The target is an OsmC family peroxiredoxin from Anaerolineae.

Target sequence: MNVSATNTGGYKVALKAGSHDWLCDRPVGEEGSDLGPTPHELLVGSLAACKVITVQMYAQRKGWPLTGVNISFGYQQIKGDSTLEKFDGEIQLLGELTDEQRQRLHEIAAKCPVHRILTNPVEITLTLAAG

Starting binder sequence: FNFENGNPTEEEAEDLADLAVIDLEMGFPLVGERSFRRIARRAKGERREYRQELREILQRAEEEGNDDVAEAARIYLAVLRELEAEDQ

Structure prediction before any mutation:
């Protein structure tokens, strides 16, 4: 998998992955044109989407009558440490689920792979291309 | 996952196998061979078709996944074949 990002004028960024193209930008009040989500919104969006898909796949494998998943996340810096960030969210599970099934799906949402990546150390490297 | 924590129950093992395969289908082969073997061994006899269901998903992941996913799928499939041979 490869993702590329290229500036295209102002603070607008064009992103590509496989056959997919999308945009990232800054808000108008922050010298952007608001033509796409901010980098933070893309990060939080990827986490939310990962949880939706994981819960959906798990319920399908169990044969549980899940008919919809809605997640919202907020972003917050943790007081006393400007390098720590907290993503707080709420999940809504639609369908004729038992309380036990609802509780289990809530637990499963925390086990999505993006959640695991974000809560464990990752190695990030960036090299400078010649020229 | 840290595999140093005791063995899962059969129900826990089925959940962990389901999650390992879901991780893989999403492009994140996070569970290694040793952990998957321990998980799959405990889940092997719970349902008569459970391992066949896992095998079918893993075969699709091997065919359709990127190199990392395909390699993990091959490893998981080999584990399932070895466990089947141990049973008969």
């Amino acid at each position: 998998m490869n993702v590329s990002a290229t500036n295209t004028g102002g603070y607008k960024v064009a992103l590509k992955a496989g056959s997919h193209d999308w945009l990232c930008d800054r808000p108008v009040g922050e010298e952007g044109s608001d033509l796409g989500p901010t980098p933070h919104e893309l990060l939080v969006g990827s986490l939310a989407a990962c949880k939706v898909i994981t819960v959906q796949m798990y319920a399908q494998r169990k044969g549980w009558p899940l008919t919809g998943v809605n997640i919202s996340f907020g972003y917050q810096q943790i007081k006393g440490d400007s390098t720590l960030e907290k993503f707080d969210g709420e999940i809504q599970l639609l369908g004729e689920l038992t309380d036990e099934q609802r509780q289990r799906l809530h637990e499963i949402a925390a086990k999505c792979p993006v959640h695991r990546i974000l809560t464990n150390p990752v190695e990030i490297t960036l090299t400078l291309a010649a020229g | 996952f840290n595999f140093e924590n005791g063995n899962p129950t059969e129900e826990e093992a089925e959940d962990l196998a389901d999650l390992a395969v879901i991780d893989l289908e999403m492009g994140f082969p996070l569970v290694g061979e040793r952990s998957f073997r321990r998980i799959a061994r405990r889940a092997k006899g719970e349902r008569r078709e459970y391992r066949q269901e896992l095998r079918e998903i893993l075969q699709r992941a091997e065919e359709e996944g990127n190199d990392d996913v395909a390699e993990a799928a091959r490893i998981y499939l080999a584990v399932l074949r070895e466990l089947e041979a141990e049973d008969q």

Nothing here has been measured: all structures and effects on binding are computed predictions.

The bottom line on D18W is that predicted binding is essentially unaffected. In the binder's first helix, D18 lies against the target's R61 and forms salt bridges with R61 and K62. Tryptophan loses the charge pairing but still rests on R61, where its broad ring may compensate. The starting binder remains the parent sequence.

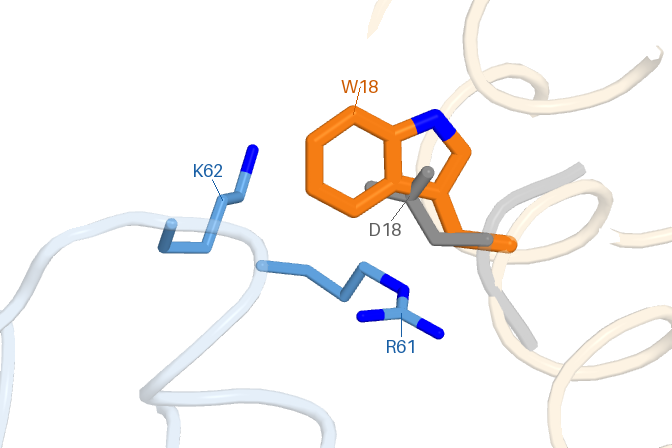
D18W beside target R61 and K62, with the old side chain gray, the new one orange and target residues blue. Dashes in these pictures mark polar contacts in a single prediction; a bond that most other predictions lack is treated as absent in the text.

For D18Q/D23M/M26Y, the predicted outlook is strongly negative, and the design is dropped. Besides removing D18's charge, it changes D23, which grazes target K111 and P113, and M26, which nestles among target C50, I53, T54, M57 and P113. Tyrosine may fit that site poorly, but no reliable complex emerges to show it.

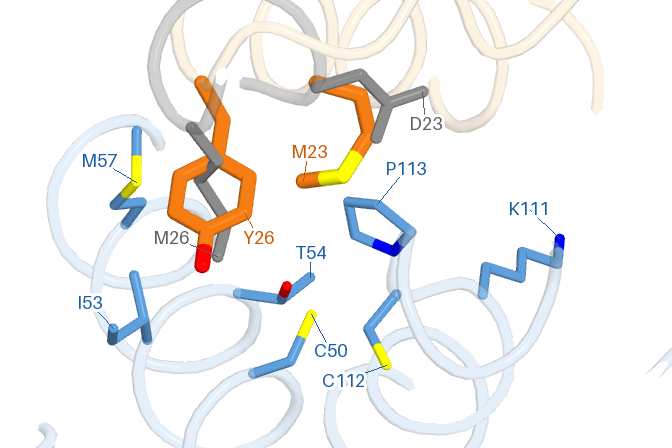
M26Y and D23M with target C50, I53, T54, M57, K111 and P113.

Once D15M/L19R/D23G is made, the binder is expected to grip more loosely than the parent sequence, which stays. Its placement becomes uncertain. Methionine cannot reproduce D15's salt bridges to target K62 and R104 or its hydrogen bond to Y58. Arginine puts a charge where L19 meets the target's nonpolar I108, and glycine tends to weaken helices. Any of these could contribute.

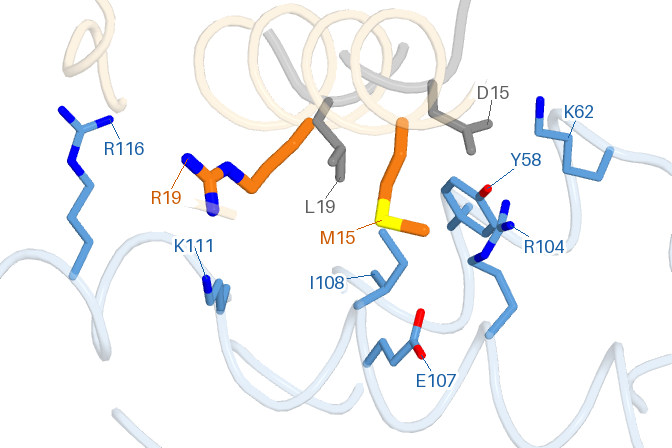
D15M and L19R with target Y58, K62, R104, I108 and K111.

As for D18S, the binder ends up far worse in predicted binding, with no dependable docking, and the mutation is discarded. Since tryptophan is tolerated, lost charge alone cannot explain this. Serine probably offers neither aspartate's attraction to target R61 and K62 nor tryptophan's covering surface.

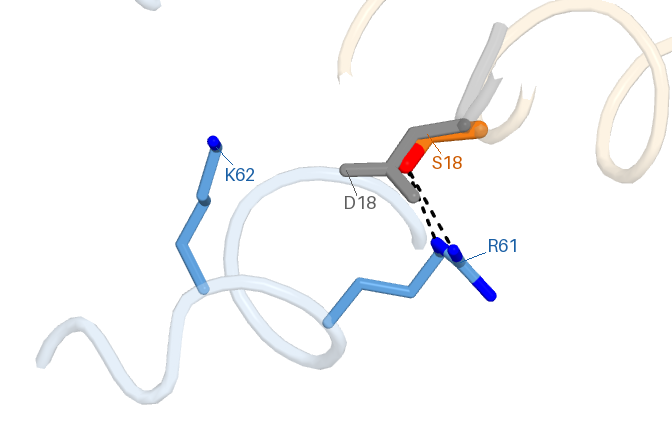
D18S beside target R61 and K62.

L19Y leaves the modelled hold looser and is not kept. Leucine in the first helix makes a nonpolar contact with target I108. A longer, rigid ring with a hydroxyl may suit that spot less well, although the variant's position is too uncertain to tell.

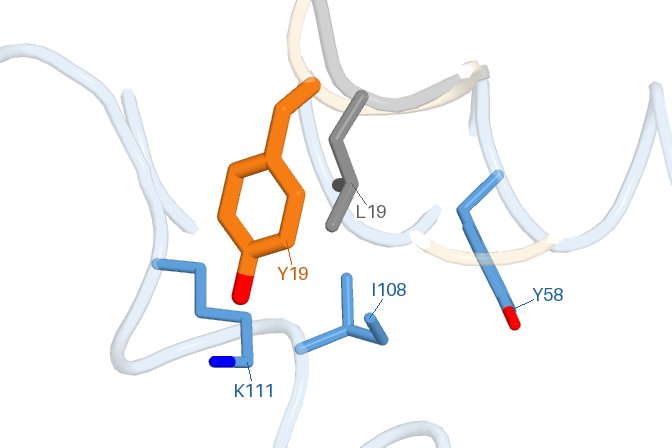
L19Y laid onto the earlier design's pose, with target Y58, I108 and K111.

The verdict on L19F/I22L/M26Q is much poorer predicted binding, so the parent sequence stands. The mutations run along one helical face, where L19 meets target I108, I22 meets M57, Y58 and R61, and M26 sits by C50 and its neighbors. Reshaping this nonpolar strip yields no credible complex, and no single mutation can be blamed.

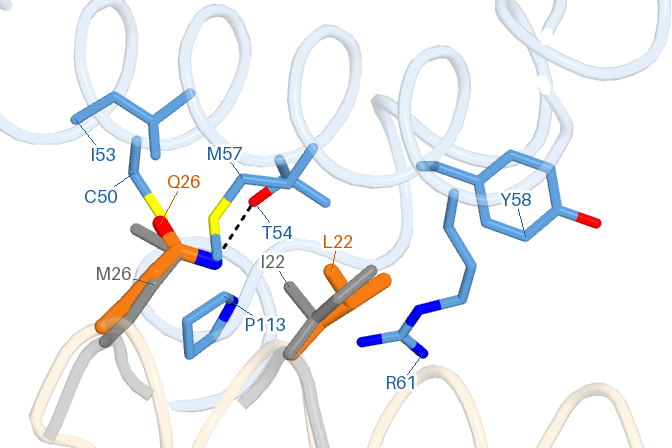
M26Q and I22L with target C50, I53, T54, M57, Y58, R61 and P113.

The computed outlook for D15F/F28L/L30D is negative, and it is set aside without a settled binding mode. It removes D15's charge and alters the loop after the first helix, where F28 covers target P113, V114 and I117, and L30 touches P113 and R116. A smaller side chain and an acid plausibly cover this largely nonpolar patch less well.

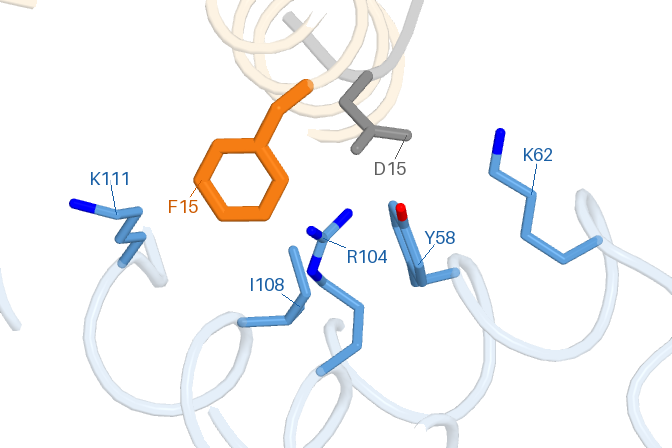
D15F with target Y58, K62, R104, I108 and K111.

With D15H/F28L/L30K, the binder is expected to grip more loosely, and the parent sequence is retained. Docking is again unresolved. The charge at binder position 30 is now positive, but the shared F28L and the loss of D15's salt bridges prevent any conclusion about charge preference there.

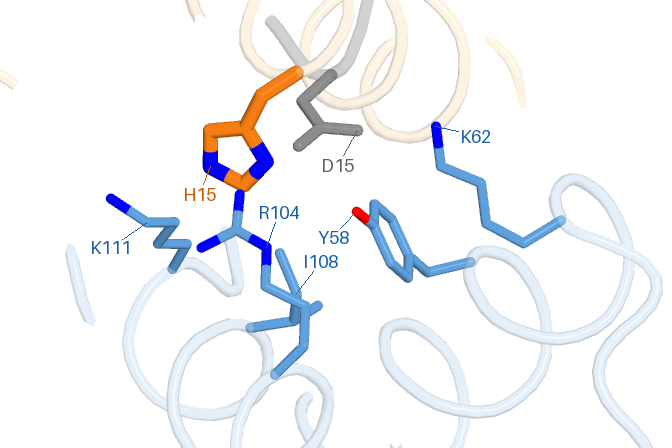
D15H laid onto the earlier design's pose, with target Y58, K62, R104, I108 and K111.

As for D23Y/F28M/L30E, predicted binding ends up worse, and nothing is carried forward. D15 is intact, yet the binder still cannot be placed reliably. Losing the loop's ring and leucine over target P113 may be responsible, as may the bulky tyrosine at position 23.

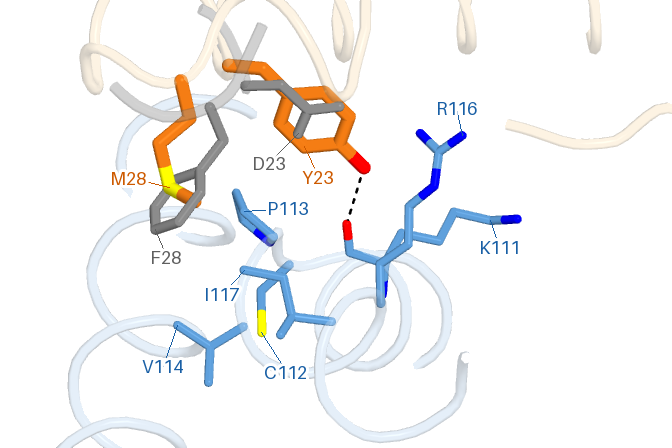
F28M and D23Y with target K111, P113, V114, R116 and I117.

E12D leaves the predicted hold tighter and becomes the parent sequence. Neither acid makes a persistent target contact from this first-helix position, so the cause is not evident locally. Elsewhere, binder F1 reaches target R116, L30 reaches I117, and binder E53 pairs with R61. Binder D23 also now pairs with R116, suggesting a small shift in seating.

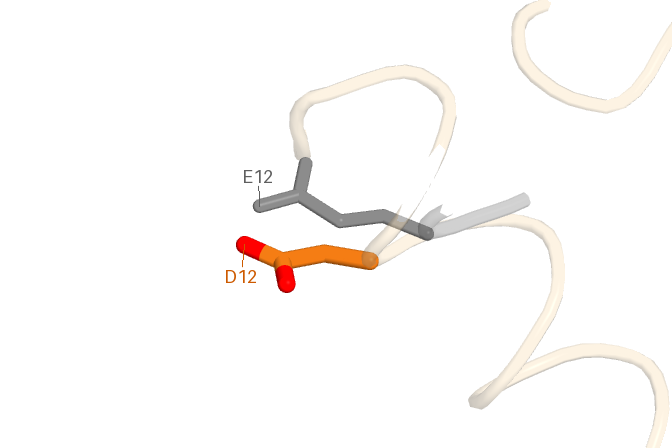
E12D, with no target residue near enough to be drawn.

The bottom line on D23E/E25L/E53A is poorer predicted binding, and it is rejected. Binder E23 keeps the salt bridge to target R116, and L25 touches M57 as the glutamate did. Alanine in the third helix, however, gives up the salt bridge to R61, while binder D18 and F1 slip off R61 and R116, respectively. Weaker engagement of these arginines may outweigh a new pairing of binder E46 with K62.

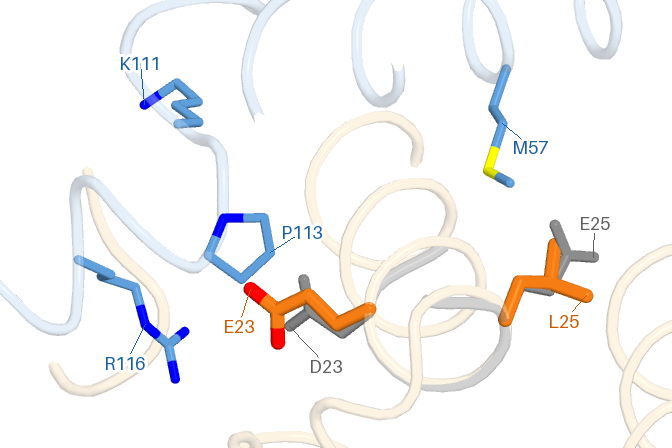
D23E and E25L with target M57, K111, P113 and R116.

For F1E/L19W/E25W, the computed outlook is strongly negative, and the parent sequence stays. Binder F1 loses the ring that lay on target R116, while tryptophans replace L19, by I108 and K111, and E25, by M57. Crowding at position 19 would agree with L19Y, but no trustworthy complex is available to confirm it.

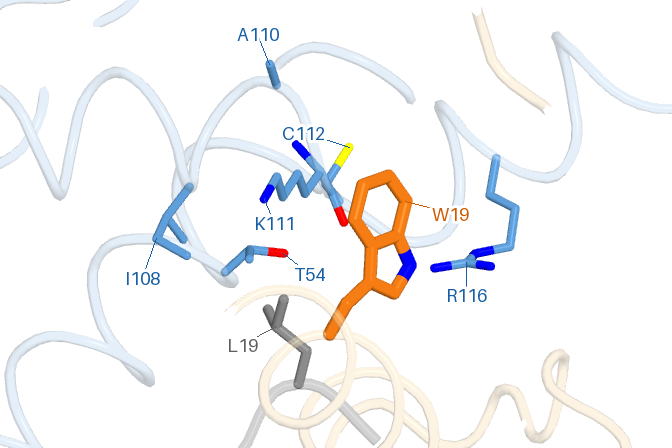
L19W with target T54, I108, K111 and R116.

Once G6P/E25Q/M26Q is made, the binder is predicted to grip more tightly, and this design becomes the parent sequence. Binder Q26 gives up methionine's contacts with target C50 and P113, keeps I53 and M57, and hydrogen-bonds to T54, whose hydroxyl suits an amide partner. Q25 lets go of M57, and P6 may stiffen the opening loop without steadily touching the target. Binder F1 moves from R116 to R104 and K111, forming a backbone hydrogen bond with the latter. The credit cannot be divided, but M26Q is evidently compatible with a better design despite its earlier showing alongside L19F/I22L.

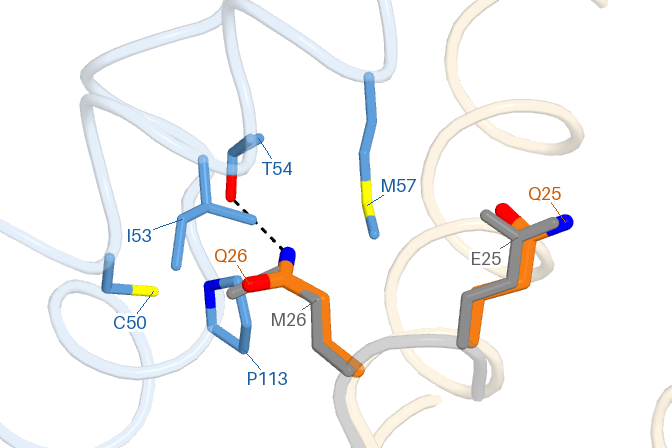
M26Q and E25Q with target C50, I53, T54, M57 and P113.

As for F1L, predicted binding ends up about as before, and F1 is kept. Leucine loses target R104 but preserves the contact and backbone hydrogen bond with K111, suggesting that the ring is dispensable at this terminus.

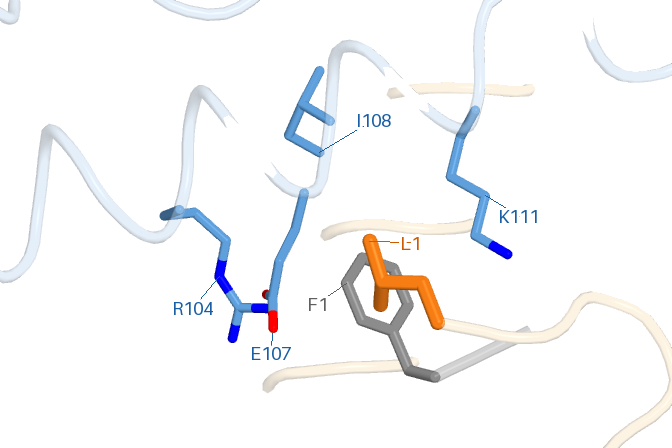
F1L with target R104, E107, I108 and K111.

F28H leaves the modelled hold far looser and is discarded. Phenylalanine spans target P113, V114 and I117, whereas the smaller, more polar histidine touches only P113. This isolated mutation suggests that the patch needs broad hydrophobic cover from the binder's loop.

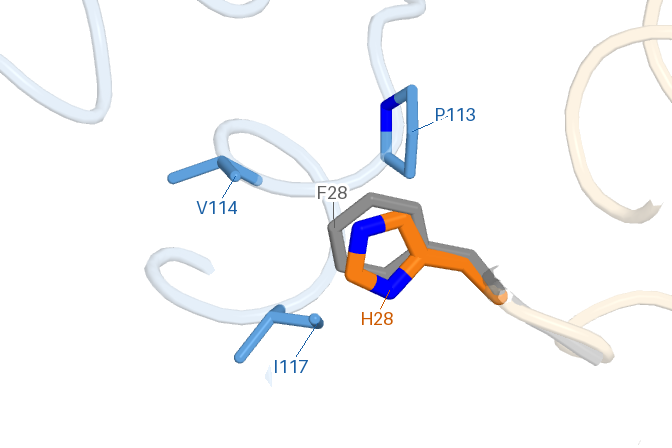
F28H with target P113, V114 and I117.

The verdict on E49Q/Y50R/E53S is improved predicted binding, making it the parent sequence. All lie in the binder's third helix, near target R61. Position 49 still only brushes it, S53 offers a hydrogen bond in place of a salt bridge, and R50 swaps tyrosine's contact for a nearby positive charge that should repel. These changes do not explain the gain well. New contacts of binder I22 with target T54 and Q25 with M57 hint that the first helix sits more snugly.

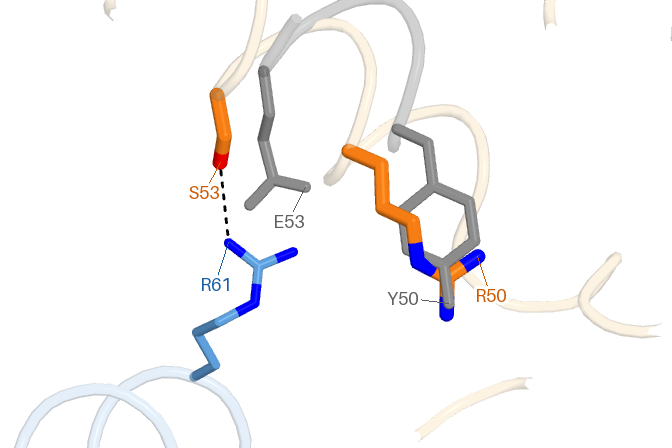
E53S and Y50R beside target R61.

The predicted outlook for D23A is strongly negative, and aspartate stays. Alanine touches target P113 but cannot pair with R116. Binder F1 also loses its hydrogen bond to K111, and D12 loses a salt bridge it has by now formed with R104. D23 therefore appears to steady the interface beyond its own site.

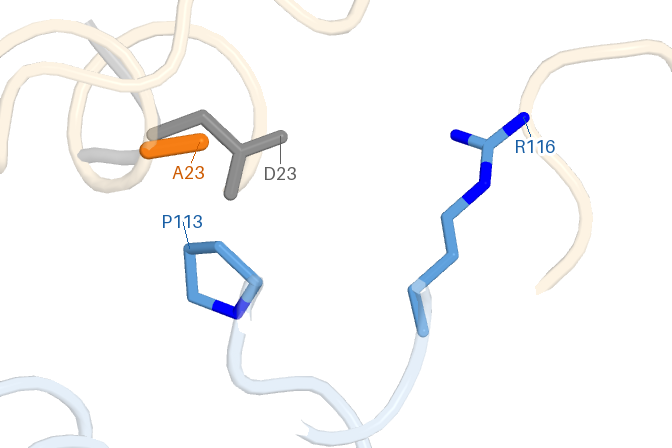
D23A with target P113 and R116.

Once L30V is made, the binder is expected to grip far more loosely, so leucine is retained. Valine still meets target I117 but no longer reaches P113. Although binder D23 picks up a contact there, the loop apparently needs leucine's extra length.

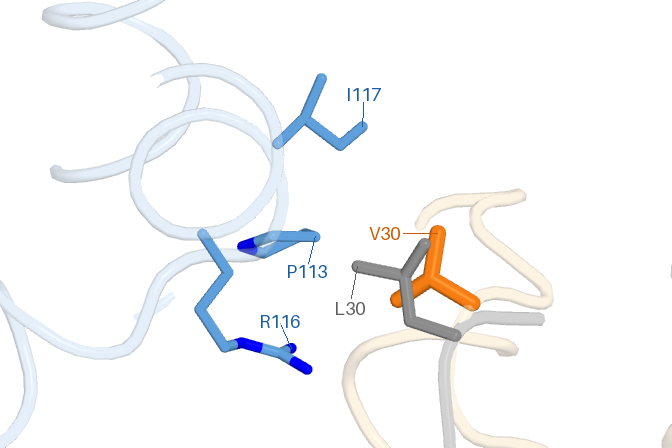
L30V with target P113, R116 and I117.

The best design overall carries G6P/E12D/E25Q/M26Q/E49Q/Y50R/E53S. It is predicted to bind far better than the starting binder, with a confidently modelled interface.

Final binder sequence: FNFENPNPTEEDAEDLADLAVIDLQQGFPLVGERSFRRIARRAKGERRQRRQSLREILQRAEEEGNDDVAEAARIYLAVLRELEAEDQ

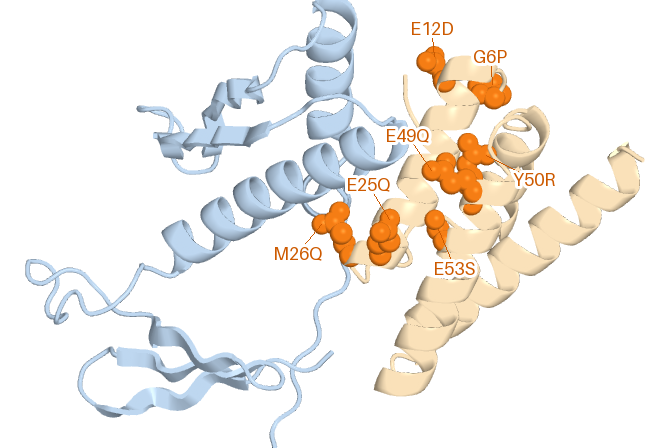
The final complex, with the target pale blue, the binder pale orange and side chains that differ from the start as orange spheres.

Against this target, the predictions favor hydrophobic contacts flanked by acids. Binder F28 and L30 should cover the target's P113, V114 and I117 patch, where smaller or more polar replacements fare badly. L19 suits I108 and K111 better than tyrosine does, and I22 lies across T54, M57, Y58 and R61, although it is never varied alone. Position 26 can be a glutamine that hydrogen-bonds to T54.

Among the acids, the predictions most clearly favor D23 opposite target R116. D15, changed only in combination, engages Y58, K62 and R104, and D12 also pairs with R104. Position 18 accepts aspartate or tryptophan against R61, position 1 accepts phenylalanine or leucine by K111, and the third helix does not require a salt bridge to R61. The changes to avoid are serine at 18, alanine at 23, aromatic bulk at 19, and any thinning of the hydrophobic cover at 28 and 30.